# Editing a minibinder against an AraC-type domain

The target is an AraC-type arabinose-binding/dimerisation domain-containing protein from Acidobacteriota.

Target sequence: MQFNLAHEVEQLRTEEPWQTSGRNAKTIVKYPDFRIVLTVLKANMRIQEHRTVGRISVQIIVGHVRLHVGGETFDLPQDRLLALDAALPHDVEALEDSAFLLTIAFPATH

Starting binder sequence: MSKLEILYSFIALIMYINGGVAELEGDTLHLKSNKREEKIPIKKSKFNELIEALGEMVSNKEDREDVKELLEEYFKEQQ

The predicted pose of the binder on its target:
Amino acid sequence: MQFNLAHEVEQLRTEEPWQTSGRNAKTIVKYPDFRIVLTVLKANMRIQEHRTVGRISVQIIVGHVRLHVGGETFDLPQDRLLALDAALPHDVEALEDSAFLLTIAFPATH
Amino acid sequence: MSKLEILYSFIALIMYINGGVAELEGDTLHLKSNKREEKIPIKKSKFNELIEALGEMVSNKEDREDVKELLEEYFKEQQ
């Protein structure tokens, strides 16, 4: 299965959550232990996430995203990928209209 | 990761996708959306309350069904 990410980003930006809240997201790949989520954020929007989850990566498709993780700040422009071993970002801020992929590998139950 | 932490991880992701927030404090699920805010213990006796709150906060139909299945499986294993 393949996806046109530019098309998916455009589609998310036509939907009500983008118009009313400045953000939208969808799961594009879903398995019990693995997900890829596409997120769009308008400039100056900020998402706070407090989760204890497995390994993740954040890949910037367009725009510029700032991540605050464990007291560190990462500025991620287009084409930048950040991999994190044990936690979702504490705080995600869009410095311009942005889209990013969140890939999540969930740990085993043990 | 405990079964509770795994359940929470999925609920938190589903809430995130649907524009909300879920936090876990002990065994209590803190749910926030633009419509309401709830604190509900993750207990079998609270199953209907969890389903009702998450059903209102999760607008995507497929995601609502996913949350229901996750909760059903979680409490089924605790018999």
């Amino acid at each position: 299965m393949q996806f046109n990410l530019a098309h998916e980003v455009e589609q998310l930006r036509t939907e009500e959550p983008w118009q009313t809240s400045g953000r939208n997201a969808k799961t594009i790949v879903k398995y019990p232990d693995f997900r890829i989520v596409l997120t769009v954020l308008k400039a100056n929007m900020r998402i706070q996430e407090h989760r204890t989850v497995g390994r993740i990566s954040v890949q910037i498709i367009v725009g510029h995203v700032r991540l605050h993780v464990g007291g560190e700040t990462f500025d991620l422009p287009q084409d930048r990928l950040l991999a994190l071993d044990a936690a979702l970002p504490h705080d995600v801020e869009a410095l311009e209209d942005s889209a990013f992929l969140l890939t999540i590998a969930f740990p085993a139950t043990h | 990761m405990s079964k509770l932490e795994i359940l929470y991880s999925f609920i938190a992701l589903i809430m995130y996708i649907n524009g909300g927030v879920a936090e876990l404090e002990g065994d209590t699920l803190h749910l926030k959306s633009n419509k309401r805010e709830e604190k509900i213990p993750i207990k079998k006796s609270k199953f209907n309350e969890l389903i009702e709150a998450l059903g209102e906060m999760v607008s995507n139909k497929e995601d609502r069904e996913d949350v229901k299945e996750l909760l059903e499986e979680y409490f089924k294993e605790q018999q």

All structures and outcomes here are computed predictions of the binding interface, not measurements.

## Mutant 1

Problem: How does the starting binder respond to F10→K in helix 1 and K43→P in a loop?

Solution: Predicted affinity increases. F10 lies against target R35 and F106. K10 keeps the F106 contact and hydrogen-bonds to the backbone of target P32, probably because lysine combines a greasy stem with a donor tip. Position 43 makes no lasting target contact, though its effect is not isolated. This mutant becomes the parent.

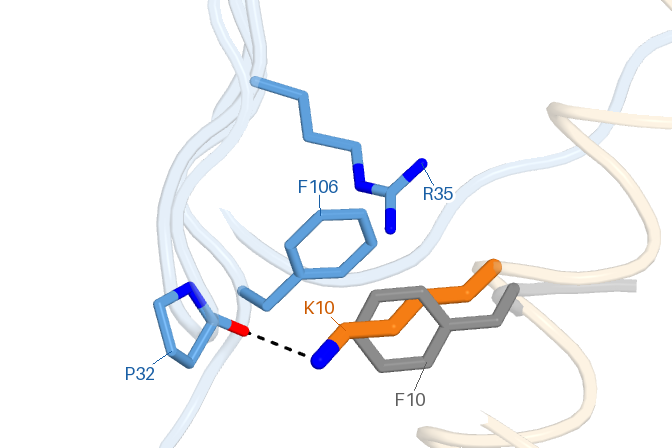
F10→K near target P32, R35 and F106, with the old side chain gray, the new one orange and target residues blue. The close-ups each come from a single predicted structure, whose polar contacts are dashed; some don't hold up in repeat predictions, and the text doesn't count them.

## Mutant 2

Problem: What follows from K10→I, L13→E and Y16→L, all in helix 1?

Solution: Predicted affinity decreases sharply, and no reliable binding mode emerges. In the parent, L13 touches target R35, V37 and I104, while Y16 hydrogen-bonds to target T39. Glutamate may be costly in that partly hydrophobic patch, and the side chains of I10 and L16 cannot form hydrogen bonds. The parent stays.

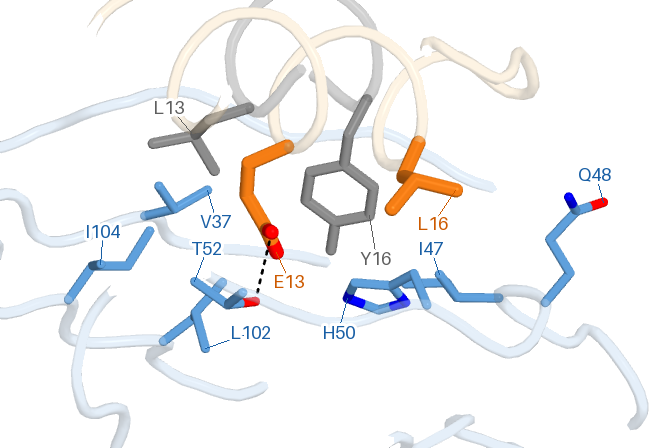
Y16→L and L13→E near target V37, I47, H50 and I104.

## Mutant 3

Problem: Helix 1 receives L13→Y and I17→M. What happens?

Solution: There is a large decrease in predicted affinity, and the binder cannot be placed with confidence. The parent's L13 and I17 share target V37, with I17 also reaching target A25. A bulky ring and a longer, flexible chain may fit this strand surface poorly. Neither edit is kept.

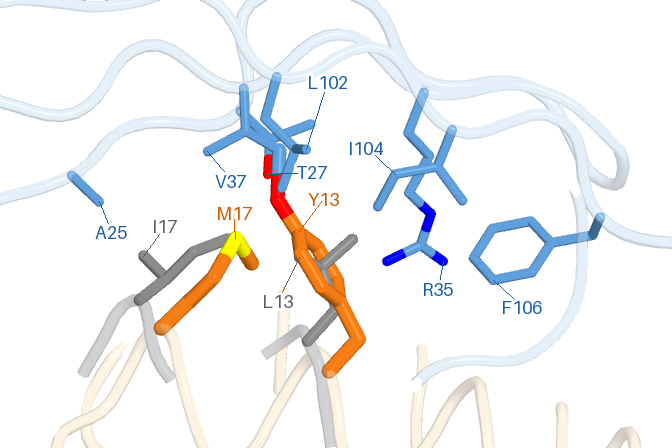
L13→Y and I17→M near target A25, R35, V37 and I104.

## Mutant 4

Problem: What do M1→T at the N-terminus and L70→A in helix 3 do?

Solution: Predicted affinity decreases. M1 rests against target V53 and P107 and shares a backbone hydrogen bond with target H110. T1 keeps only V53, perhaps being too short to span the site. A70 gives up a marginal contact with target R35, and binder K10 loses its hydrogen bond. The parent is retained.

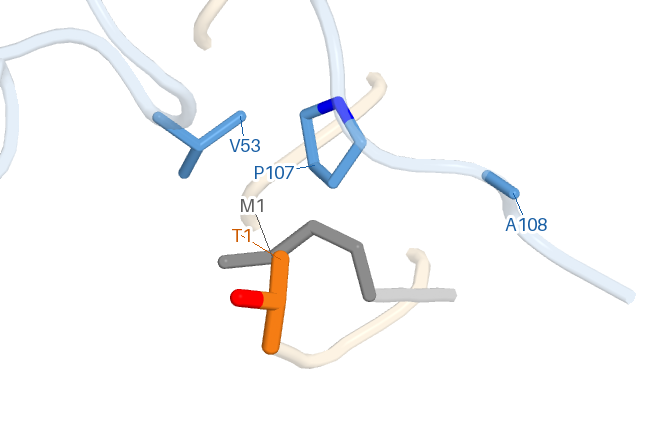
M1→T near target V53, P107 and A108.

## Mutant 5

Problem: How does helix 1 take I6→L and Y16→W?

Solution: The pair increases predicted affinity. W16 gives up tyrosine's hydrogen bond to target T39 but keeps the backbone bond to target R23, and its ring covers target T39, I47, H50 and F100. Broader burial plausibly outweighs the lost bond. L6 trades target P107 for F106 and may contribute too. Both edits carry forward.

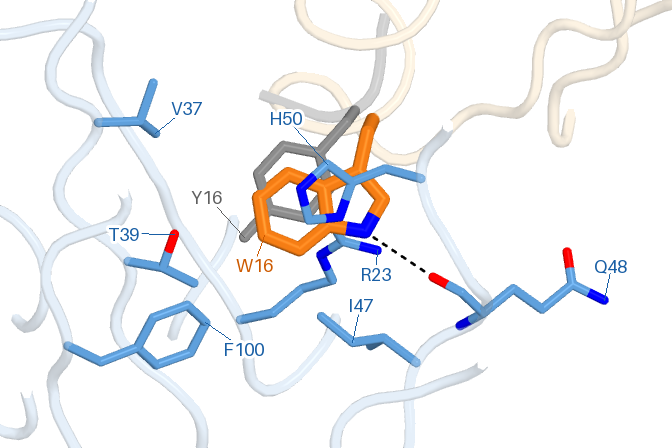
Y16→W among target R23, T39, I47, H50 and F100.

## Mutant 6

Problem: What is the effect of L6→F in helix 1 with E69→D in helix 3?

Solution: Predicted affinity decreases steeply. L6 touches target F106 and T109, whereas F6 keeps only T109, suggesting that the rigid ring fits less well. The shorter D69 loses glutamate's salt bridge to target K30. Either edit could be responsible, and the parent stands.

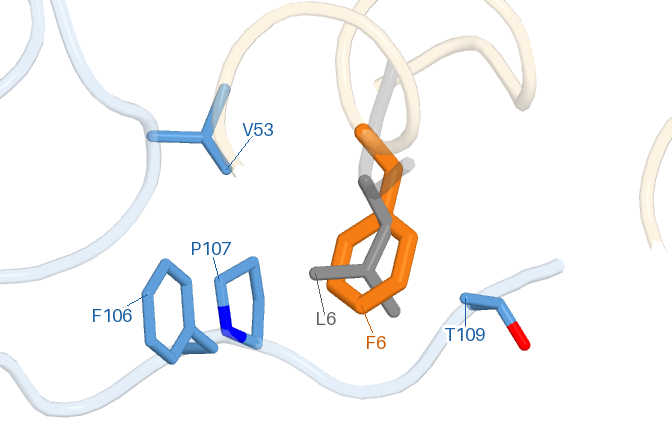
L6→F near target F106, P107 and T109.

## Mutant 7

Problem: K10→S in helix 1 comes with E23→S in strand 1. What results?

Solution: The result is a large decrease in predicted affinity. S10 reaches neither target P32 nor F106, and binder L6 also comes away from F106. Since binder E23 only grazes target R51, losing the long lysine is the likelier cause. Both edits are dropped.

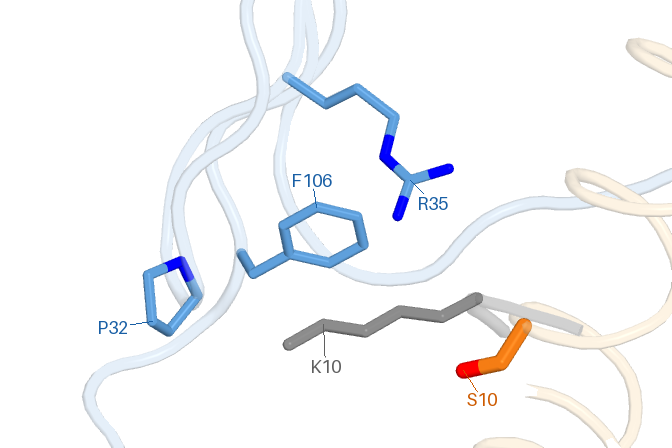
K10→S near target P32, R35 and F106.

## Mutant 8

Problem: What happens with M1→Q and N60→K, both outside the helices?

Solution: Predicted affinity increases. Q1, close to methionine in length, preserves the contacts with target V53, P107 and H110. N60 has no lasting target partner, but K60 forms a salt bridge with target E15 and a hydrogen bond to target N24. This added foothold probably explains the gain, though it is not tested alone. The mutant is the new parent.

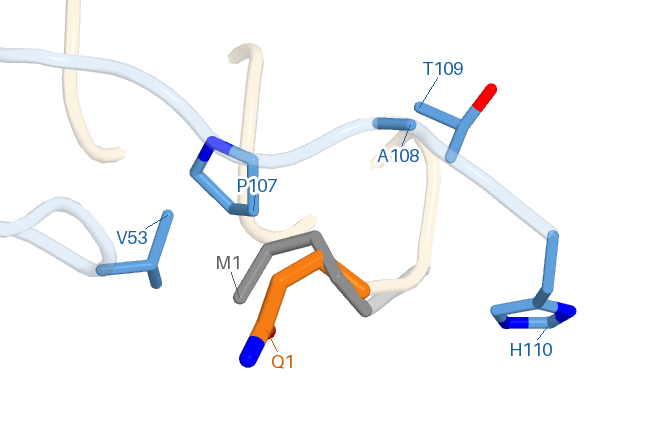
M1→Q near target V53, P107 and H110.

## Mutant 9

Problem: How do K3→R in helix 1 and D66→E in helix 3 compare with the parent?

Solution: Predicted affinity is essentially unchanged. R3 touches target T109 as lysine does, and E66 keeps the salt bridges to target K30 and R35. Both sites seem to tolerate a swap that preserves charge. Elsewhere, binder K60 gains a hydrogen bond to the backbone of target A25, while binder E69 loses its salt bridge. The parent stays.

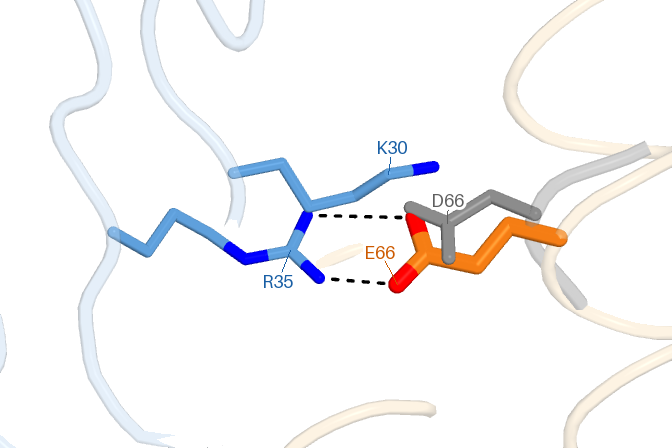
D66→E beside target K30 and R35.

## Mutant 10

Problem: What comes of S33→K in strand 2, I51→V in helix 2 and V58→I in a loop?

Solution: Together they increase predicted affinity. None of these positions holds a target contact before or after. Binder K60 gains a hydrogen bond to the backbone of target A25, but it also does so in mutant 9 without a net benefit, so the contacts leave the increase unexplained. All three edits carry forward.

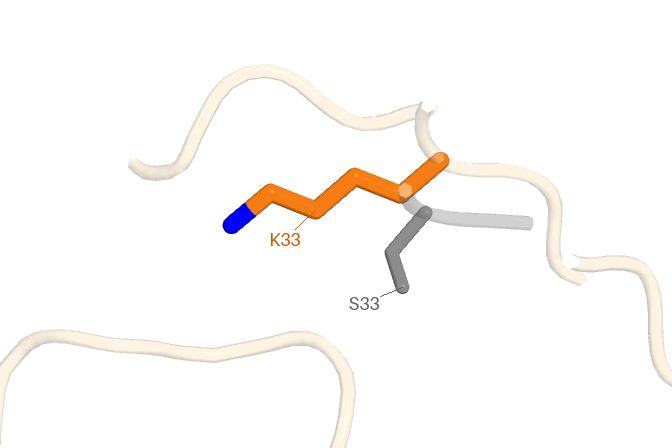
S33→K, with no target residue close enough to draw.

## Mutant 11

Problem: What do the adjacent helix 1 edits A12→Y and L13→T do?

Solution: Predicted affinity decreases. Y12 gains contact with target E49 and a hydrogen bond to the backbone of target H50. However, T13 keeps only target I104, losing V37 and H50, and binder W16 loses target E49 and its bond to the target Q48 backbone. The new contacts apparently fail to repay these losses. The parent is kept.

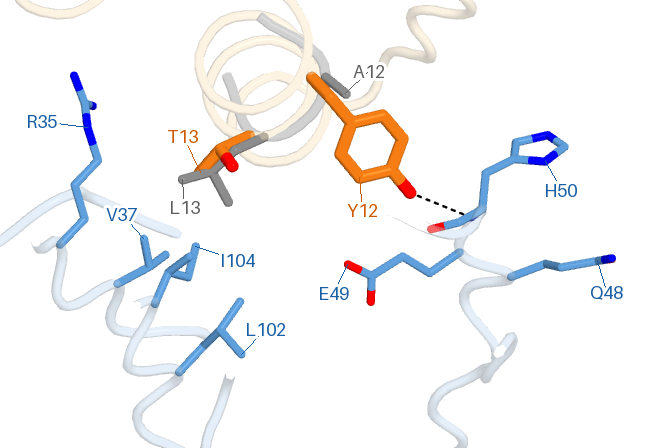
L13→T and A12→Y near target V37, E49, H50 and I104.

## Mutant 12

Problem: How does the binder fare with K10→G and A12→D in helix 1?

Solution: A large decrease in predicted affinity follows. D12 hydrogen-bonds to target H50, but G10 has no side chain to reach target P32 or F106, and binder L6 again leaves F106. Glycine and aspartate are also poor helix formers, which may add to the cost. Neither edit is kept.

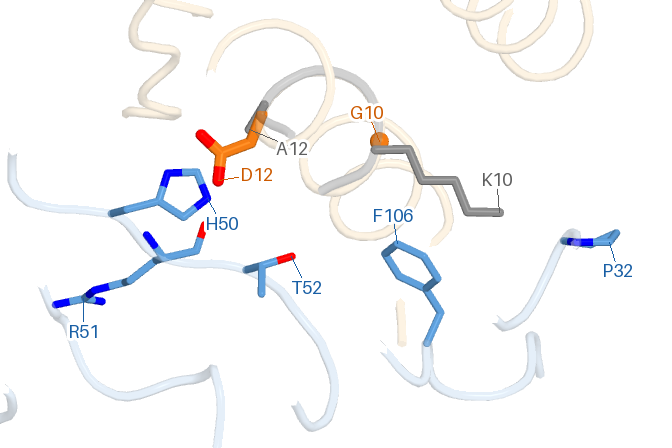
A12→D and K10→G near target P32, H50 and F106.

## Mutant 13

Problem: What if L6→W in helix 1 accompanies D66→Y in helix 3?

Solution: Predicted affinity decreases greatly, with no dependable model of the complex. Tryptophan may crowd the space that L6 fills beside target F106 and T109. Tyrosine also lacks the charge that pairs D66 with target K30 and R35. The two effects cannot be separated, and the parent remains.

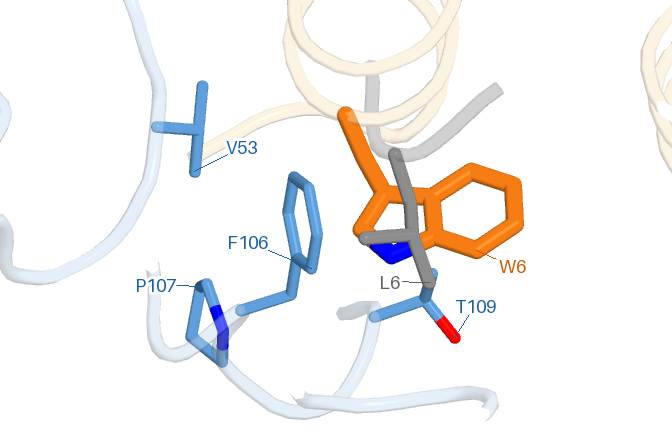
L6→W near target F106, P107 and T109.

## Mutant 14

Problem: What is the outcome of Y8→W and I14→R in helix 1?

Solution: These edits strongly decrease predicted affinity. I14 only brushes target R35, but R14 puts a positive charge beside it, and binder D66 loses its salt bridge to that arginine. Repulsion is the likely cause, as position 8 loses just a faint contact with target R51. The parent stays.

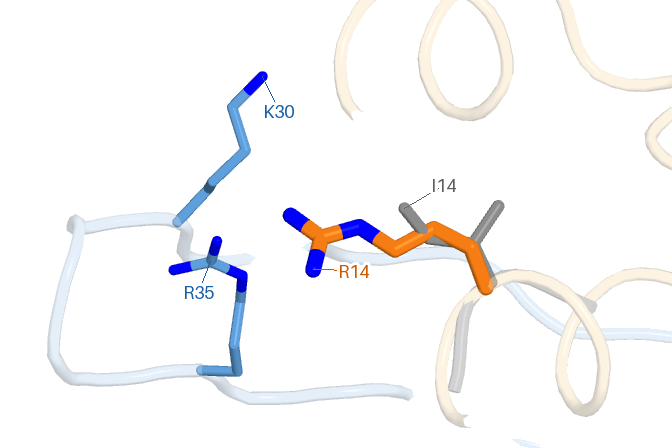
I14→R near target K30 and R35.

## Mutant 15

Problem: Helix 1 takes K10→L and W16→Q. What happens?

Solution: Predicted affinity decreases sharply, and the binder settles in a different position. L10 loses target P32 and F106 and merely skims target R35. Of tryptophan's broad footprint, Q16 retains only a slight touch on target I47. Removing two apparent anchors probably lets the helix slip. Both edits are discarded.

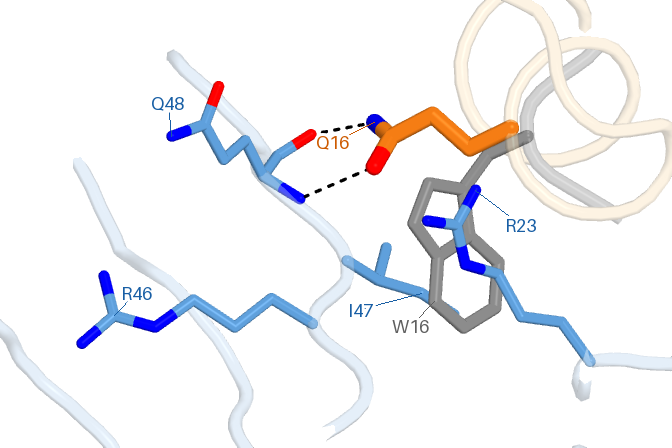
W16→Q near target R23, I47 and Q48, with the old binder laid onto the new pose.

## Mutant 16

Problem: What follows from E5→R, L6→F and A12→G in helix 1?

Solution: Predicted affinity shows a large decrease, and the binder's placement becomes uncertain. The parent's E5 only grazes target V53, and its A12 target H50 and R51. F6 may disturb the fit against target F106, as in mutant 6, while glycine may loosen the helix. The parent stands.

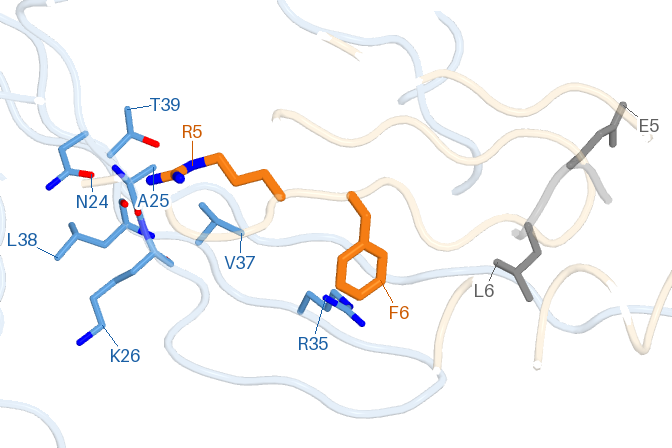
L6→F and E5→R, with the mutant laid onto the parent's pose and target A25, R35, V37 and T39 drawn.

## Mutant 17

Problem: What do K10→Y in helix 1 and E69→K in helix 3 do?

Solution: Predicted affinity decreases steeply, and no trustworthy arrangement is found. Tyrosine probably cannot reproduce lysine's bond to target P32, although the starting binder does accommodate a ring here. K69 may add repulsion by bringing a positive charge near target K30. Neither edit carries forward.

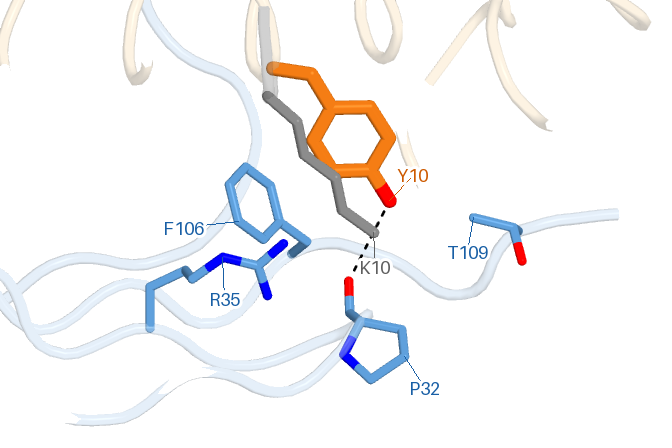
K10→Y near target P32, R35 and F106.

## Mutant 18

Problem: How does the binder respond to Q1→R at the N-terminus with K10→L and I17→M in helix 1?

Solution: The decrease in predicted affinity is large, and the binder moves. Position 1 loses target V53 and P107, position 10 loses target P32 and F106, and position 17 loses target A25 and V37. With the whole binder displaced, no single edit can be blamed. The parent is retained.

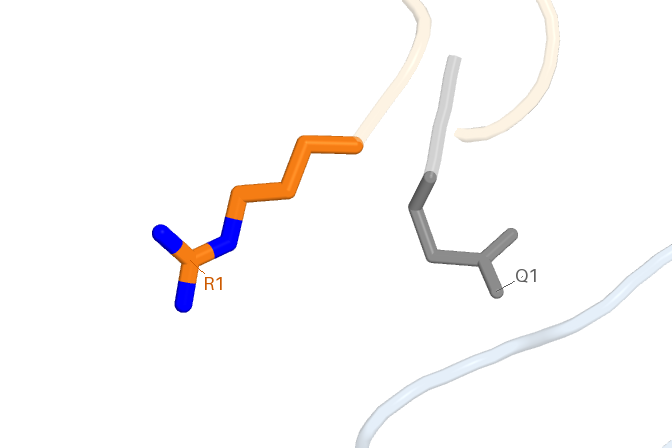
Q1→R, with the old binder laid onto the new pose and no target residue close enough to draw.

## What this target wants from a binder

The best design is mutant 10, with a confidently modelled interface and a large increase in predicted affinity over the start. It carries M1→Q, I6→L, F10→K, Y16→W, S33→K, K43→P, I51→V, V58→I and N60→K.

Final binder sequence: QSKLELLYSKIALIMWINGGVAELEGDTLHLKKNKREEKIPIPKSKFNELVEALGEMISKKEDREDVKELLEEYFKEQQ

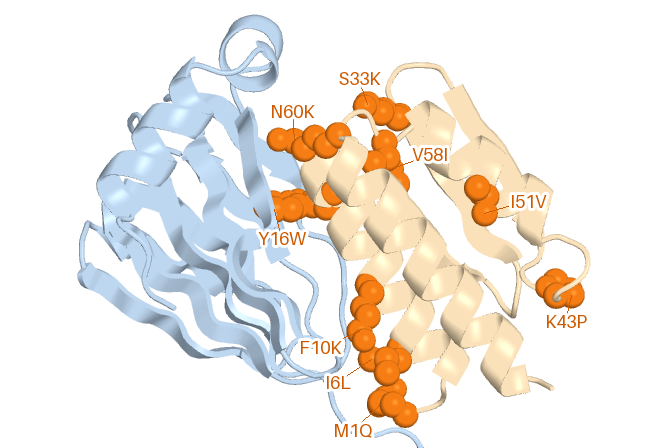
The final complex, with the target pale blue, the binder pale orange and side chains that differ from the start as orange spheres.

Helix 1 carries most of the interface. The predictions favor a large aromatic at binder position 16, best met by tryptophan over target I47 and H50. They favor mid-sized aliphatic residues at 6, 13 and 17: L6 against target F106 and T109, L13 against target V37 and I104, and I17 against target A25 and V37. Lysine suits position 10, where it touches target F106 and bonds to the target P32 backbone. The unedited binder S9 adds hydrogen bonds to target T52 and V53.

Around this helix, the predictions favor glutamine or methionine at binder position 1, lysine at 60 near target N24 and A25, and an acid at 66 facing target K30 and R35.

Because edits always come in combination, individual preferences remain inferences. With that caution, the predictions argue against rings at binder position 6, replacing K10 or L13, methionine at 17, smaller non-aromatic residues at 16, and new positive charges near target K30 and R35.